Researcher: The target is a phage repressor from Alcaligenaceae: MTTLAQRLAEAMAETGVTAADLVRATGAKAPSVHKWVHGLTKNIRGANLVAAARLLRVNEAWLADGKGPKSRSESTIGWPFPDISPEDYARLSEADREDIHALVRLKVSRLSKRDSAKAA

The starting design is an antibody Fv: VH: QVQLQESGPGLVKPSETLSLTCTVSGGSVDDDNVFWGWIRQPPGKGLEWIGSILLSGVALYNPSLKSRVTISVDTSKNQFSLKMNSMTAADTAVYYCARSLPRRPGEGPPRGGIRFGYWGQGTLVTVSS VL: QSALTQPPSVSGAPGQRVAISCTGSSALNLANNYIHWYQQLPRTAPKLLIYGNSNRPSGVPDRFSGSQSGTSASLVITGLQPEDEADYFCQSYDRSQKAQVFGTGTKVTVL

Here is the predicted structure of the unmutated complex.
């Protein structure tokens, strides 16, 4: 039986995710992330678990309890391009992927602006 | 600029324990944004990952070596260390310490393991009677 | 039995283009994992050359480029220089071995 800290460390090494990356992705405070990776707590709470599992590309149940399969497939992450396969996308250069990512970030930031303007 | 330097004995007798230390300069070993690792290379052969550690996390070891390897950190000396028990002739290699290349802000989701951006010069360890 | 297989050697004359393949085993799916590349000059430590399939760290010349397609990755050196004569290793994480794994290595010879 593996512990939360062991599963977390395994997934971090597989992805290259650091404790600082977990802080940024979850919004949890650094002392809380420290407790996760050192095995000083049994559980990661709800939203933090979801964000950590997403960043680490693992299933929540596996991360939380060691139950079920470890892996998430690309199809379970909610693939946004219905007429482009993940395999074809993976054939793009890293430069092309970075350009696509930058554009998506820009569009998402404008959506947050629209939401703020509507709420005002 | 971060620099890493291995230190330790160049000769170890069979069955004895190897102890190596990596001294970090130009940066802190107490850094939650990086992994610290040990990699070895037998003469004329390829690279083998021994293990890595996050200061705020646990050490991870190559399962083929896990039973006899320990990696630890000494923040007061700005060092991290490798101990490997029960050395044999097959363990003769150049031993490197390394640090990961941290992700930049805005870089896409991580995958594909640890990328080792900084390396020590390496130290040859020979296991011989 | 490395999970990442590379040709043992490639060669080219100065100014030519060489390519080094890195092929994952059936258990290592490079379509879902990034590949990193290292250059190791004779009697020196490895140096990170390419990370995340195609990104160059600061100080790496643009004649080095990387790409990934399917279960294979490629490092290309254009305008081959005498100082490019070195060993080149790909690297990724192998889930079945639960380890960081390096490729079998490729010696580049400049003729």
């Amino acid at each position: 039986m593996t512990t939360l800290a062991q599963r977390l460390a395994e997934a971090m090494a597989e992805t290259g995710v650091t404790a600082a990356d977990l802080v940024r992705a979850t919004g949890a405070k650094a002392p809380s992330v420290h407790k996760w990776v050192h095995g000083l707590t049994k559980n990661i709470r709800g939203a933090n678990l979801v964000a950590a599992a997403r960043l680490l590309r693992v299933n929540e149940a596996w991360l939380a309890d060691g139950k079920g399969p470890k892996s998430r497939s690309e199809s379970t992450i909610g693939w946004p391009f219905p007429d482009i396969s993940p395999e074809d996308y993976a054939r793009l250069s890293e430069a092309d992927r970075e350009d696509i990512h930058a554009l998506v970030r820009l569009k998402v930031s404008r959506l947050s602006k629209r939401d703020s303007a509507k709420a005002a | 600029q971060v620099q890493l330097q291995e230190s330790g004995p160049g000769l170890v007798k069979p069955s004895e324990t190897l102890s190596l230390t990596c001294t970090v300069s130009g940066g802190s070993v107490d850094d939650d944004n990086v992994f610290w690792g040990w990699i070895r290379q037998p003469p004329g052969k390829g690279l083998e990952w021994i293990g890595s550690i996050l200061l705020s996390g646990v050490a991870l070891y190559n399962p083929s070596l896990k039973s006899r390897v320990t990696i630890s950190v000494d923040t007061s000396k700005n060092q991290f260390s490798l101990k490997m028990n029960s050395m044999t002739a097959a363990d003769t290699a150049v031993y490197y310490c390394a640090r990961s290349l941290p992700r930049r802000p805005g870089e896409g989701p991580p995958r594909g393991g640890i990328r080792f951006g900084y390396w020590g010069q390496g130290t040859l360890v020979t296991v011989s009677s | 039995q490395s999970a990442l297989t590379q040709p043992p050697s490639v060669s080219g004359a100065p100014g030519q283009r060489v390519a080094i393949s890195c092929t994952g085993s059936s258990a290592l799916n490079l379509a879902n994992n990034y590949i990193h590349w290292y250059q190791q000059l004779p009697r020196t430590a490895p140096k990170l050359l390419i990370y995340g399939n195609s990104n160059r760290p600061s100080g790496v010349p643009d004649r080095f480029s990387g790409s990934q397609s399917g279960t294979s990755a490629s490092l290309v050196i254009t305008g081959l220089q005498p100082e490019d004569e070195a060993d080149y290793f790909c690297q990724s994480y192998d889930r079945s071995q639960k380890a960081q794994v390096f490729g079998t290595g490729t010696k580049v010879t400049v003729l």

How does it sit?

Modeller: All structures and outcomes here are computed, not measured. HC and LC denote the binder's heavy and light chains, each numbered sequentially.

HC Phe35, Leu54, Val58 and Leu60 cover the target's helical face around Ala9, Met12 and Ala13. The third loops of both chains meet at target Glu14, and HC Arg103 pairs with target Asp21.

Researcher: HC Leu54 rests against target Met12. Does the HC Leu54 to Ala mutant bind less well than the starting design?

Modeller: No, it is predicted to bind about as well. Alanine makes no lasting contact and the binder shifts, with LC Asn32 gaining a hydrogen bond to target Arg57. The leucine seems dispensable, but the edit is not kept.

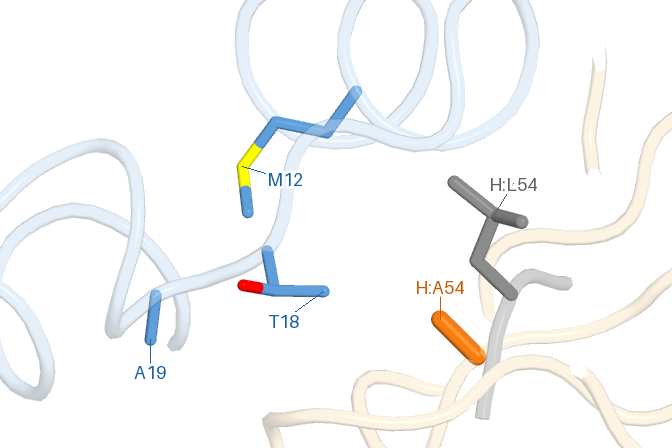
HC Leu54 to Ala near target Met12, Thr18 and Ala19, with the old side chain gray, the new one orange and target residues blue. Here and below, any dashes link polar atoms that lie close in one sampled model; the description keeps to bonds found in a majority of the models.

Researcher: HC Phe35 covers target Met12, Ala13 and Gly16 through Thr18, while HC Gly113 bonds backbone to backbone with target Glu14. Do HC Phe35 to Trp and HC Gly113 to Leu together weaken or strengthen binding?

Modeller: They greatly weaken predicted binding, and no reliable pose emerges. Added bulk probably crowds a close fit, though either edit could be responsible.

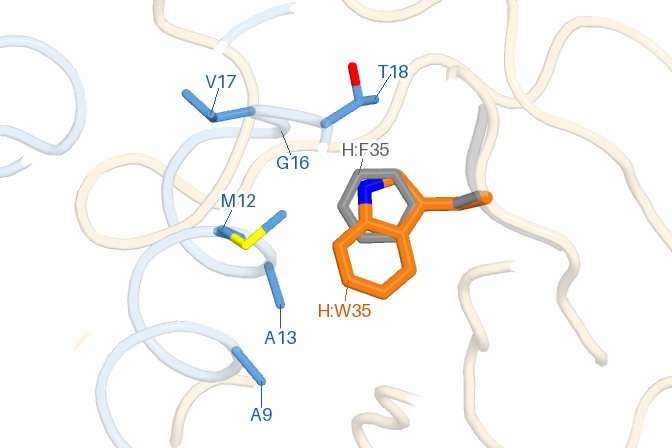
HC Phe35 to Trp, overlaid on the earlier pose near target Met12, Ala13 and Gly16.

Researcher: LC Arg95 forms a salt bridge with target Glu14 and a hydrogen bond to target Ser71. How do you rate LC Arg95 to Ser?

Modeller: Neutral, most likely, by the predictions. Serine loses both contacts, suggesting they add little net benefit. The starting design stays.

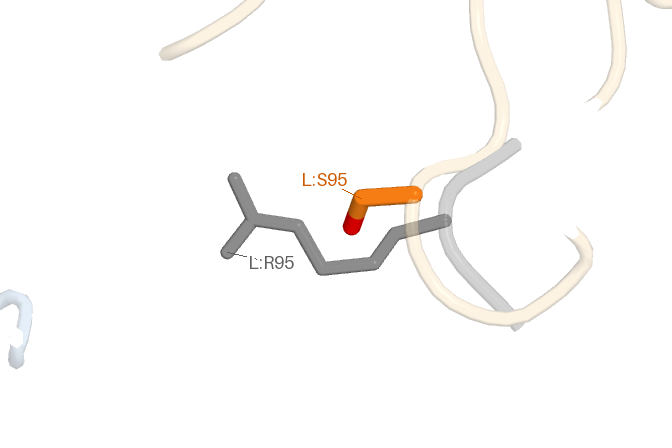
LC Arg95 to Ser, with the old binder overlaid on the new pose and no target residue near enough to draw.

Researcher: HC Leu60 lies against target Ala9 and Ala13. Does binding survive HC Leu60 to Asp intact?

Modeller: No, predicted binding weakens sharply, and the binder cannot be placed with confidence. Burying a charge against alanine methyl groups is probably costly, especially beside target Glu10.

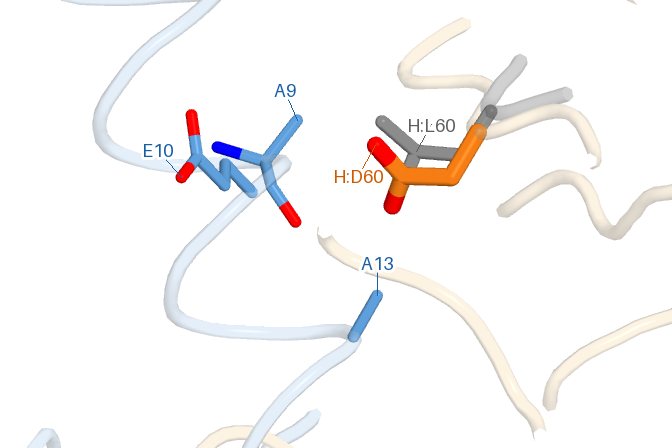
HC Leu60 to Asp, overlaid on the earlier pose near target Ala9, Glu10 and Ala13.

Researcher: LC Tyr93 leans on target Glu14, while LC Asn55 has no stable contact. Does a mutant with LC Asn55 to Asp and LC Tyr93 to Arg bind less well than the best design so far?

Modeller: Yes, it is expected to bind less well. The arginine hydrogen bonds to the backbone of target Glu14, the pose moves, and LC Arg95 loses target Ser71. Lost aromatic packing may matter, but neither edit is isolated.

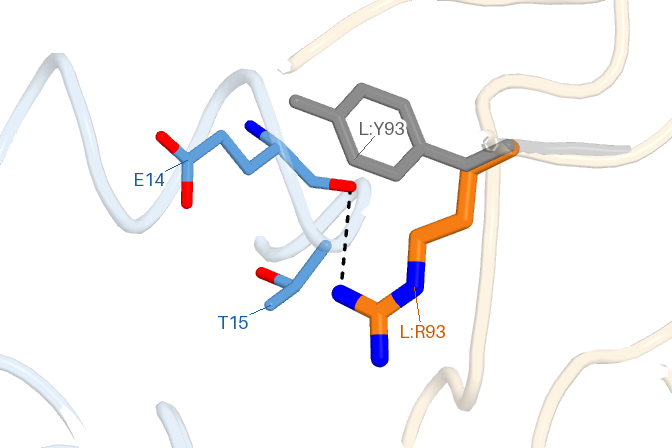
LC Tyr93 to Arg near target Glu14 and Thr15, with the old binder overlaid on the new pose.

Researcher: HC Arg111 shares a backbone hydrogen bond with target Thr15 and sits near target Arg57. Does HC Arg111 to Pro weaken or strengthen binding?

Modeller: It greatly strengthens predicted binding, and this mutant becomes the best design so far. The binder shifts and proline only grazes Thr15. The gain plausibly comes from removing repulsion with Arg57, and perhaps from stiffening the loop.

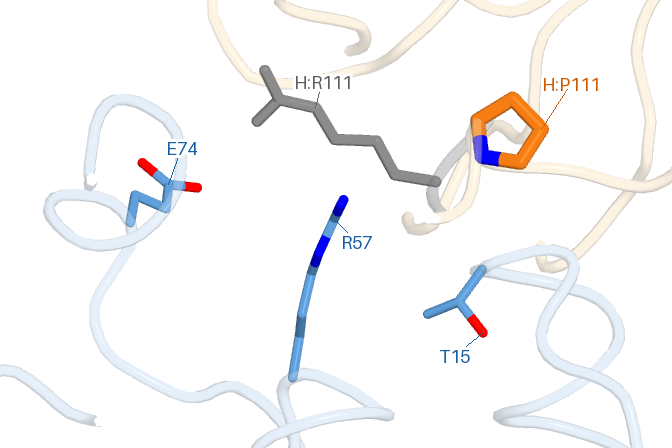
HC Arg111 to Pro near target Thr15, Arg57 and Glu74.

Researcher: HC Pro109 has no settled contact, and HC Gly113 still bonds to the backbone of target Glu14. How do you rate HC Pro109 to Gly with HC Gly113 to Tyr?

Modeller: Very harmful to predicted binding, with no dependable pose. Both mutants that enlarge HC Gly113 fare badly, suggesting little room there, but each carries another edit. Here, losing proline might also loosen the loop.

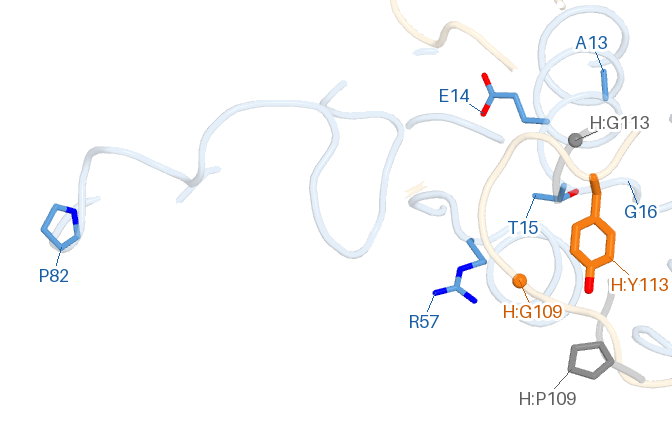
HC Gly113 to Tyr and HC Pro109 to Gly, with target Ala13, Glu14, Thr15 and Arg57.

Researcher: HC Val58 now touches target Ala5, Gln6 and Ala9, and LC Tyr93 still meets target Glu14. Does binding survive HC Val58 to Asn with LC Tyr93 to Arg intact?

Modeller: No, modelled binding falls steeply. In an altered pose, asparagine retains only Ala9, while arginine touches target Thr15 and forms a salt bridge with Glu14. A polar amide may suit the alanine patch poorly, though the tyrosine's loss could also contribute.

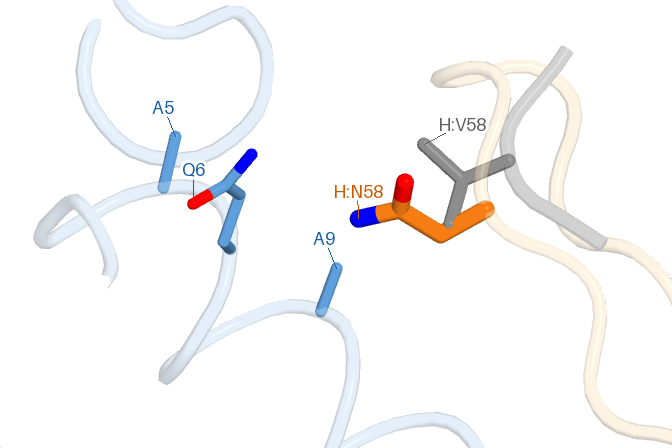
HC Val58 to Asn near target Ala5, Gln6 and Ala9, with the old binder overlaid on the new pose.

Researcher: LC Asn32 sits against target Glu74. Does the LC Asn32 to Phe mutant bind less well than the best design so far?

Modeller: No, computed binding is about the same. The ring finds no lasting partner, so the Glu74 contact seems to matter little. The edit is not carried forward.

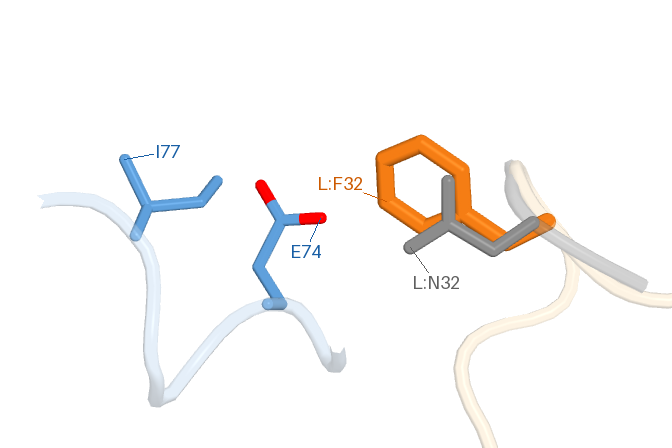
LC Asn32 to Phe near target Glu74 and Ile77.

Researcher: LC Gln100 hydrogen bonds to the backbone of target Ala13. Does LC Gln100 to Glu weaken or strengthen binding?

Modeller: It severely weakens predicted binding, leaving the pose uncertain. Glutamine can donate a hydrogen bond to a backbone carbonyl. Glutamate has a similar shape but cannot, and probably puts a negative charge against that oxygen.

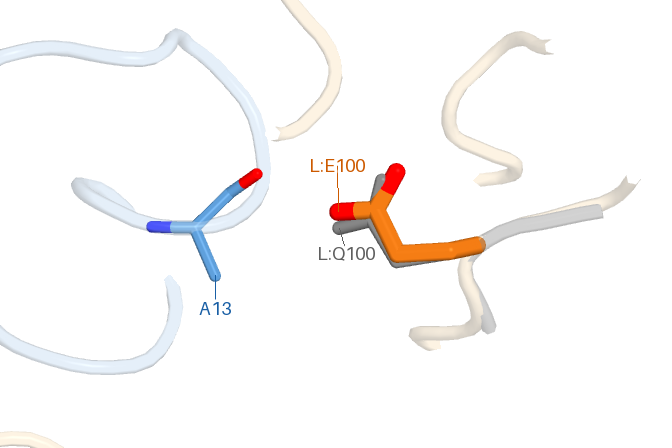
LC Gln100 to Glu, overlaid on the earlier pose near target Ala13.

Researcher: HC Val58 contacts target Ala5, Gln6 and Ala9, and HC Pro110 rests on target Val17. How do you rate HC Val58 to Ile with HC Pro110 to Leu?

Modeller: Beneficial, most likely: predicted binding improves, and both edits join the best design so far. Isoleucine covers Ala5 and Ala9, while leucine just brushes target Thr15 and Arg57. HC Asn33, Phe35 and Leu60 gain contacts with target Ala20, Gly16 and Ala13 respectively, although HC Gly112 loses a backbone bond to Thr15. Snugger overall packing may explain it, but neither edit can be credited alone.

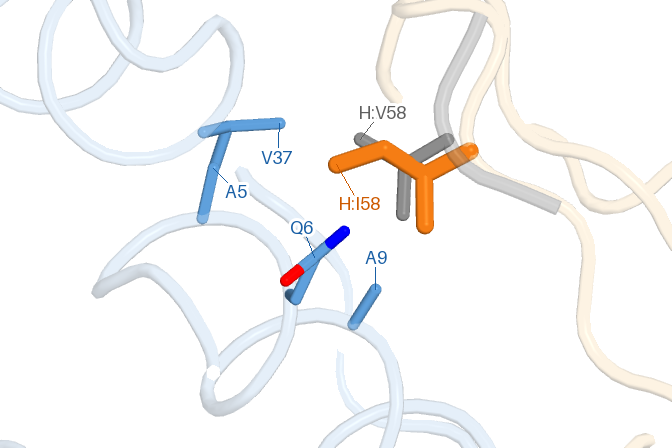
HC Val58 to Ile near target Ala5, Gln6, Ala9 and Val37.

Researcher: HC Pro111 now skims target Glu14, Thr15 and Arg57. Does binding survive HC Pro111 to Arg intact?

Modeller: No, it is predicted to weaken, so proline stays. The arginine presses against Arg57, and the packing just gained disappears, although LC Lys98 forms a salt bridge with target Glu10. This again fits repulsion between the arginines.

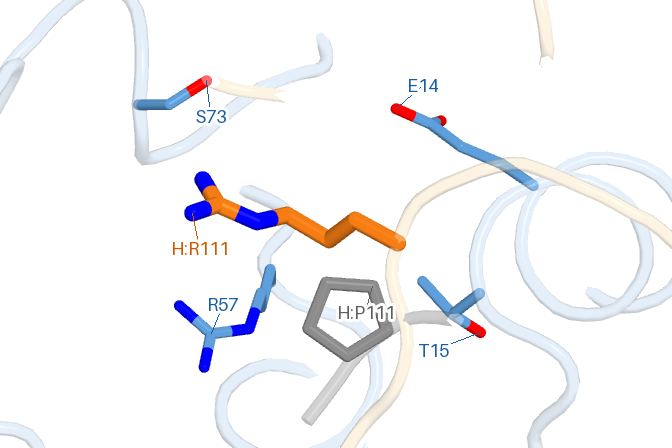
HC Pro111 to Arg near target Glu14, Thr15, Arg57 and Ser73.

Researcher: HC Ser56 meets target His38, and HC Leu60 covers target Ala9, Glu10 and Ala13. Does a mutant with HC Ser56 to Gln and HC Leu60 to Phe bind less well than the best design so far?

Modeller: Yes, far less well in the predictions. Glutamine hardly reaches His38, phenylalanine keeps only the alanines, and HC Asp32 loses His38 as the binder moves. Either larger side chain might push it out of register.

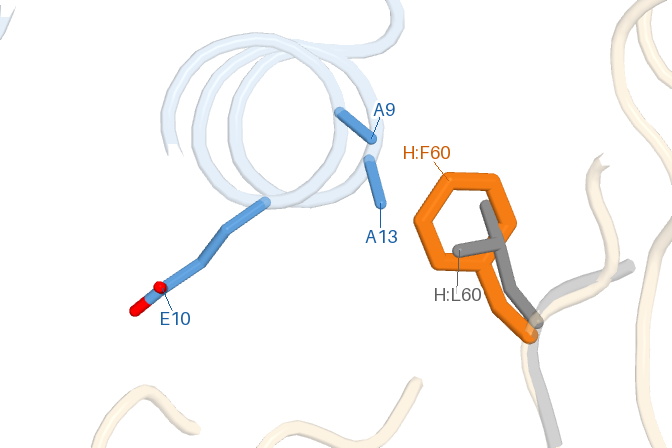
HC Leu60 to Phe near target Ala9, Glu10 and Ala13, with the old binder overlaid on the new pose.

Researcher: HC Leu55 also lies against target His38, while LC Lys98 has no consistent contact. Do HC Leu55 to Pro and LC Lys98 to Asn weaken or strengthen binding?

Modeller: Together they weaken modelled binding. Proline loses His38, asparagine grazes target Lys70, and HC Leu60 slips off target Ala13 as the pose changes. Proline may distort its loop, though its effect is not isolated.

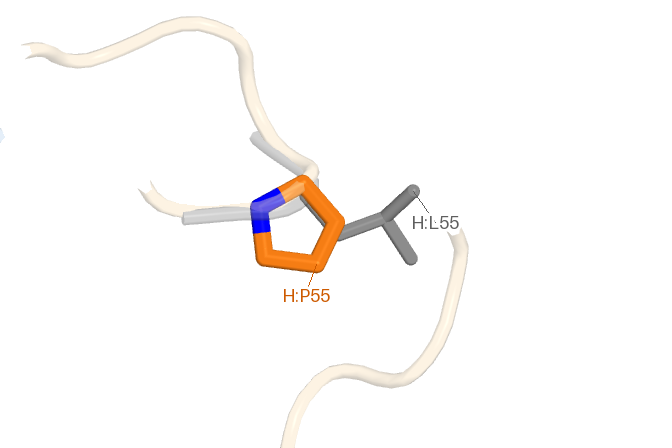
HC Leu55 to Pro, with the old binder overlaid on the new pose and no target residue near enough to draw.

Researcher: Which design is best overall?

Modeller: The one carrying HC Val58 to Ile, HC Pro110 to Leu and HC Arg111 to Pro. It has a confidently modelled interface and is predicted to bind far better than the start.

Its sequence is: VH: QVQLQESGPGLVKPSETLSLTCTVSGGSVDDDNVFWGWIRQPPGKGLEWIGSILLSGIALYNPSLKSRVTISVDTSKNQFSLKMNSMTAADTAVYYCARSLPRRPGEGPLPGGIRFGYWGQGTLVTVSS VL: QSALTQPPSVSGAPGQRVAISCTGSSALNLANNYIHWYQQLPRTAPKLLIYGNSNRPSGVPDRFSGSQSGTSASLVITGLQPEDEADYFCQSYDRSQKAQVFGTGTKVTVL

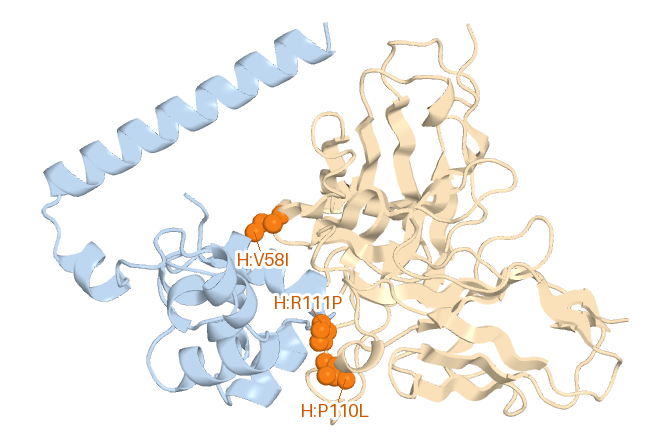
The final complex, with the target pale blue, the binder pale orange and side chains that differ from the start as orange spheres.

Researcher: What does this target want from a binder?

Modeller: The predictions favor nonpolar cover for target Ala5, Ala9, Met12 and Ala13, supplied by HC Phe35 and the aliphatic HC Ile58 and Leu60. Around target Ala13 and Glu14, they favor backbone bonds from HC Gly112 and Gly113, the ring of LC Tyr93, and a hydrogen bond donor at LC position 100. HC Asp32, Leu55 and Ser56 hold target His38, and HC Arg103 pairs with target Asp21.

The clearest things to avoid are arginine at HC position 111, where proline does better beside target Arg57, and acidic residues at HC position 60 or LC position 100. Extra bulk at HC positions 35, 56, 60 and 113 also looks unfavorable, though that rests only on paired edits.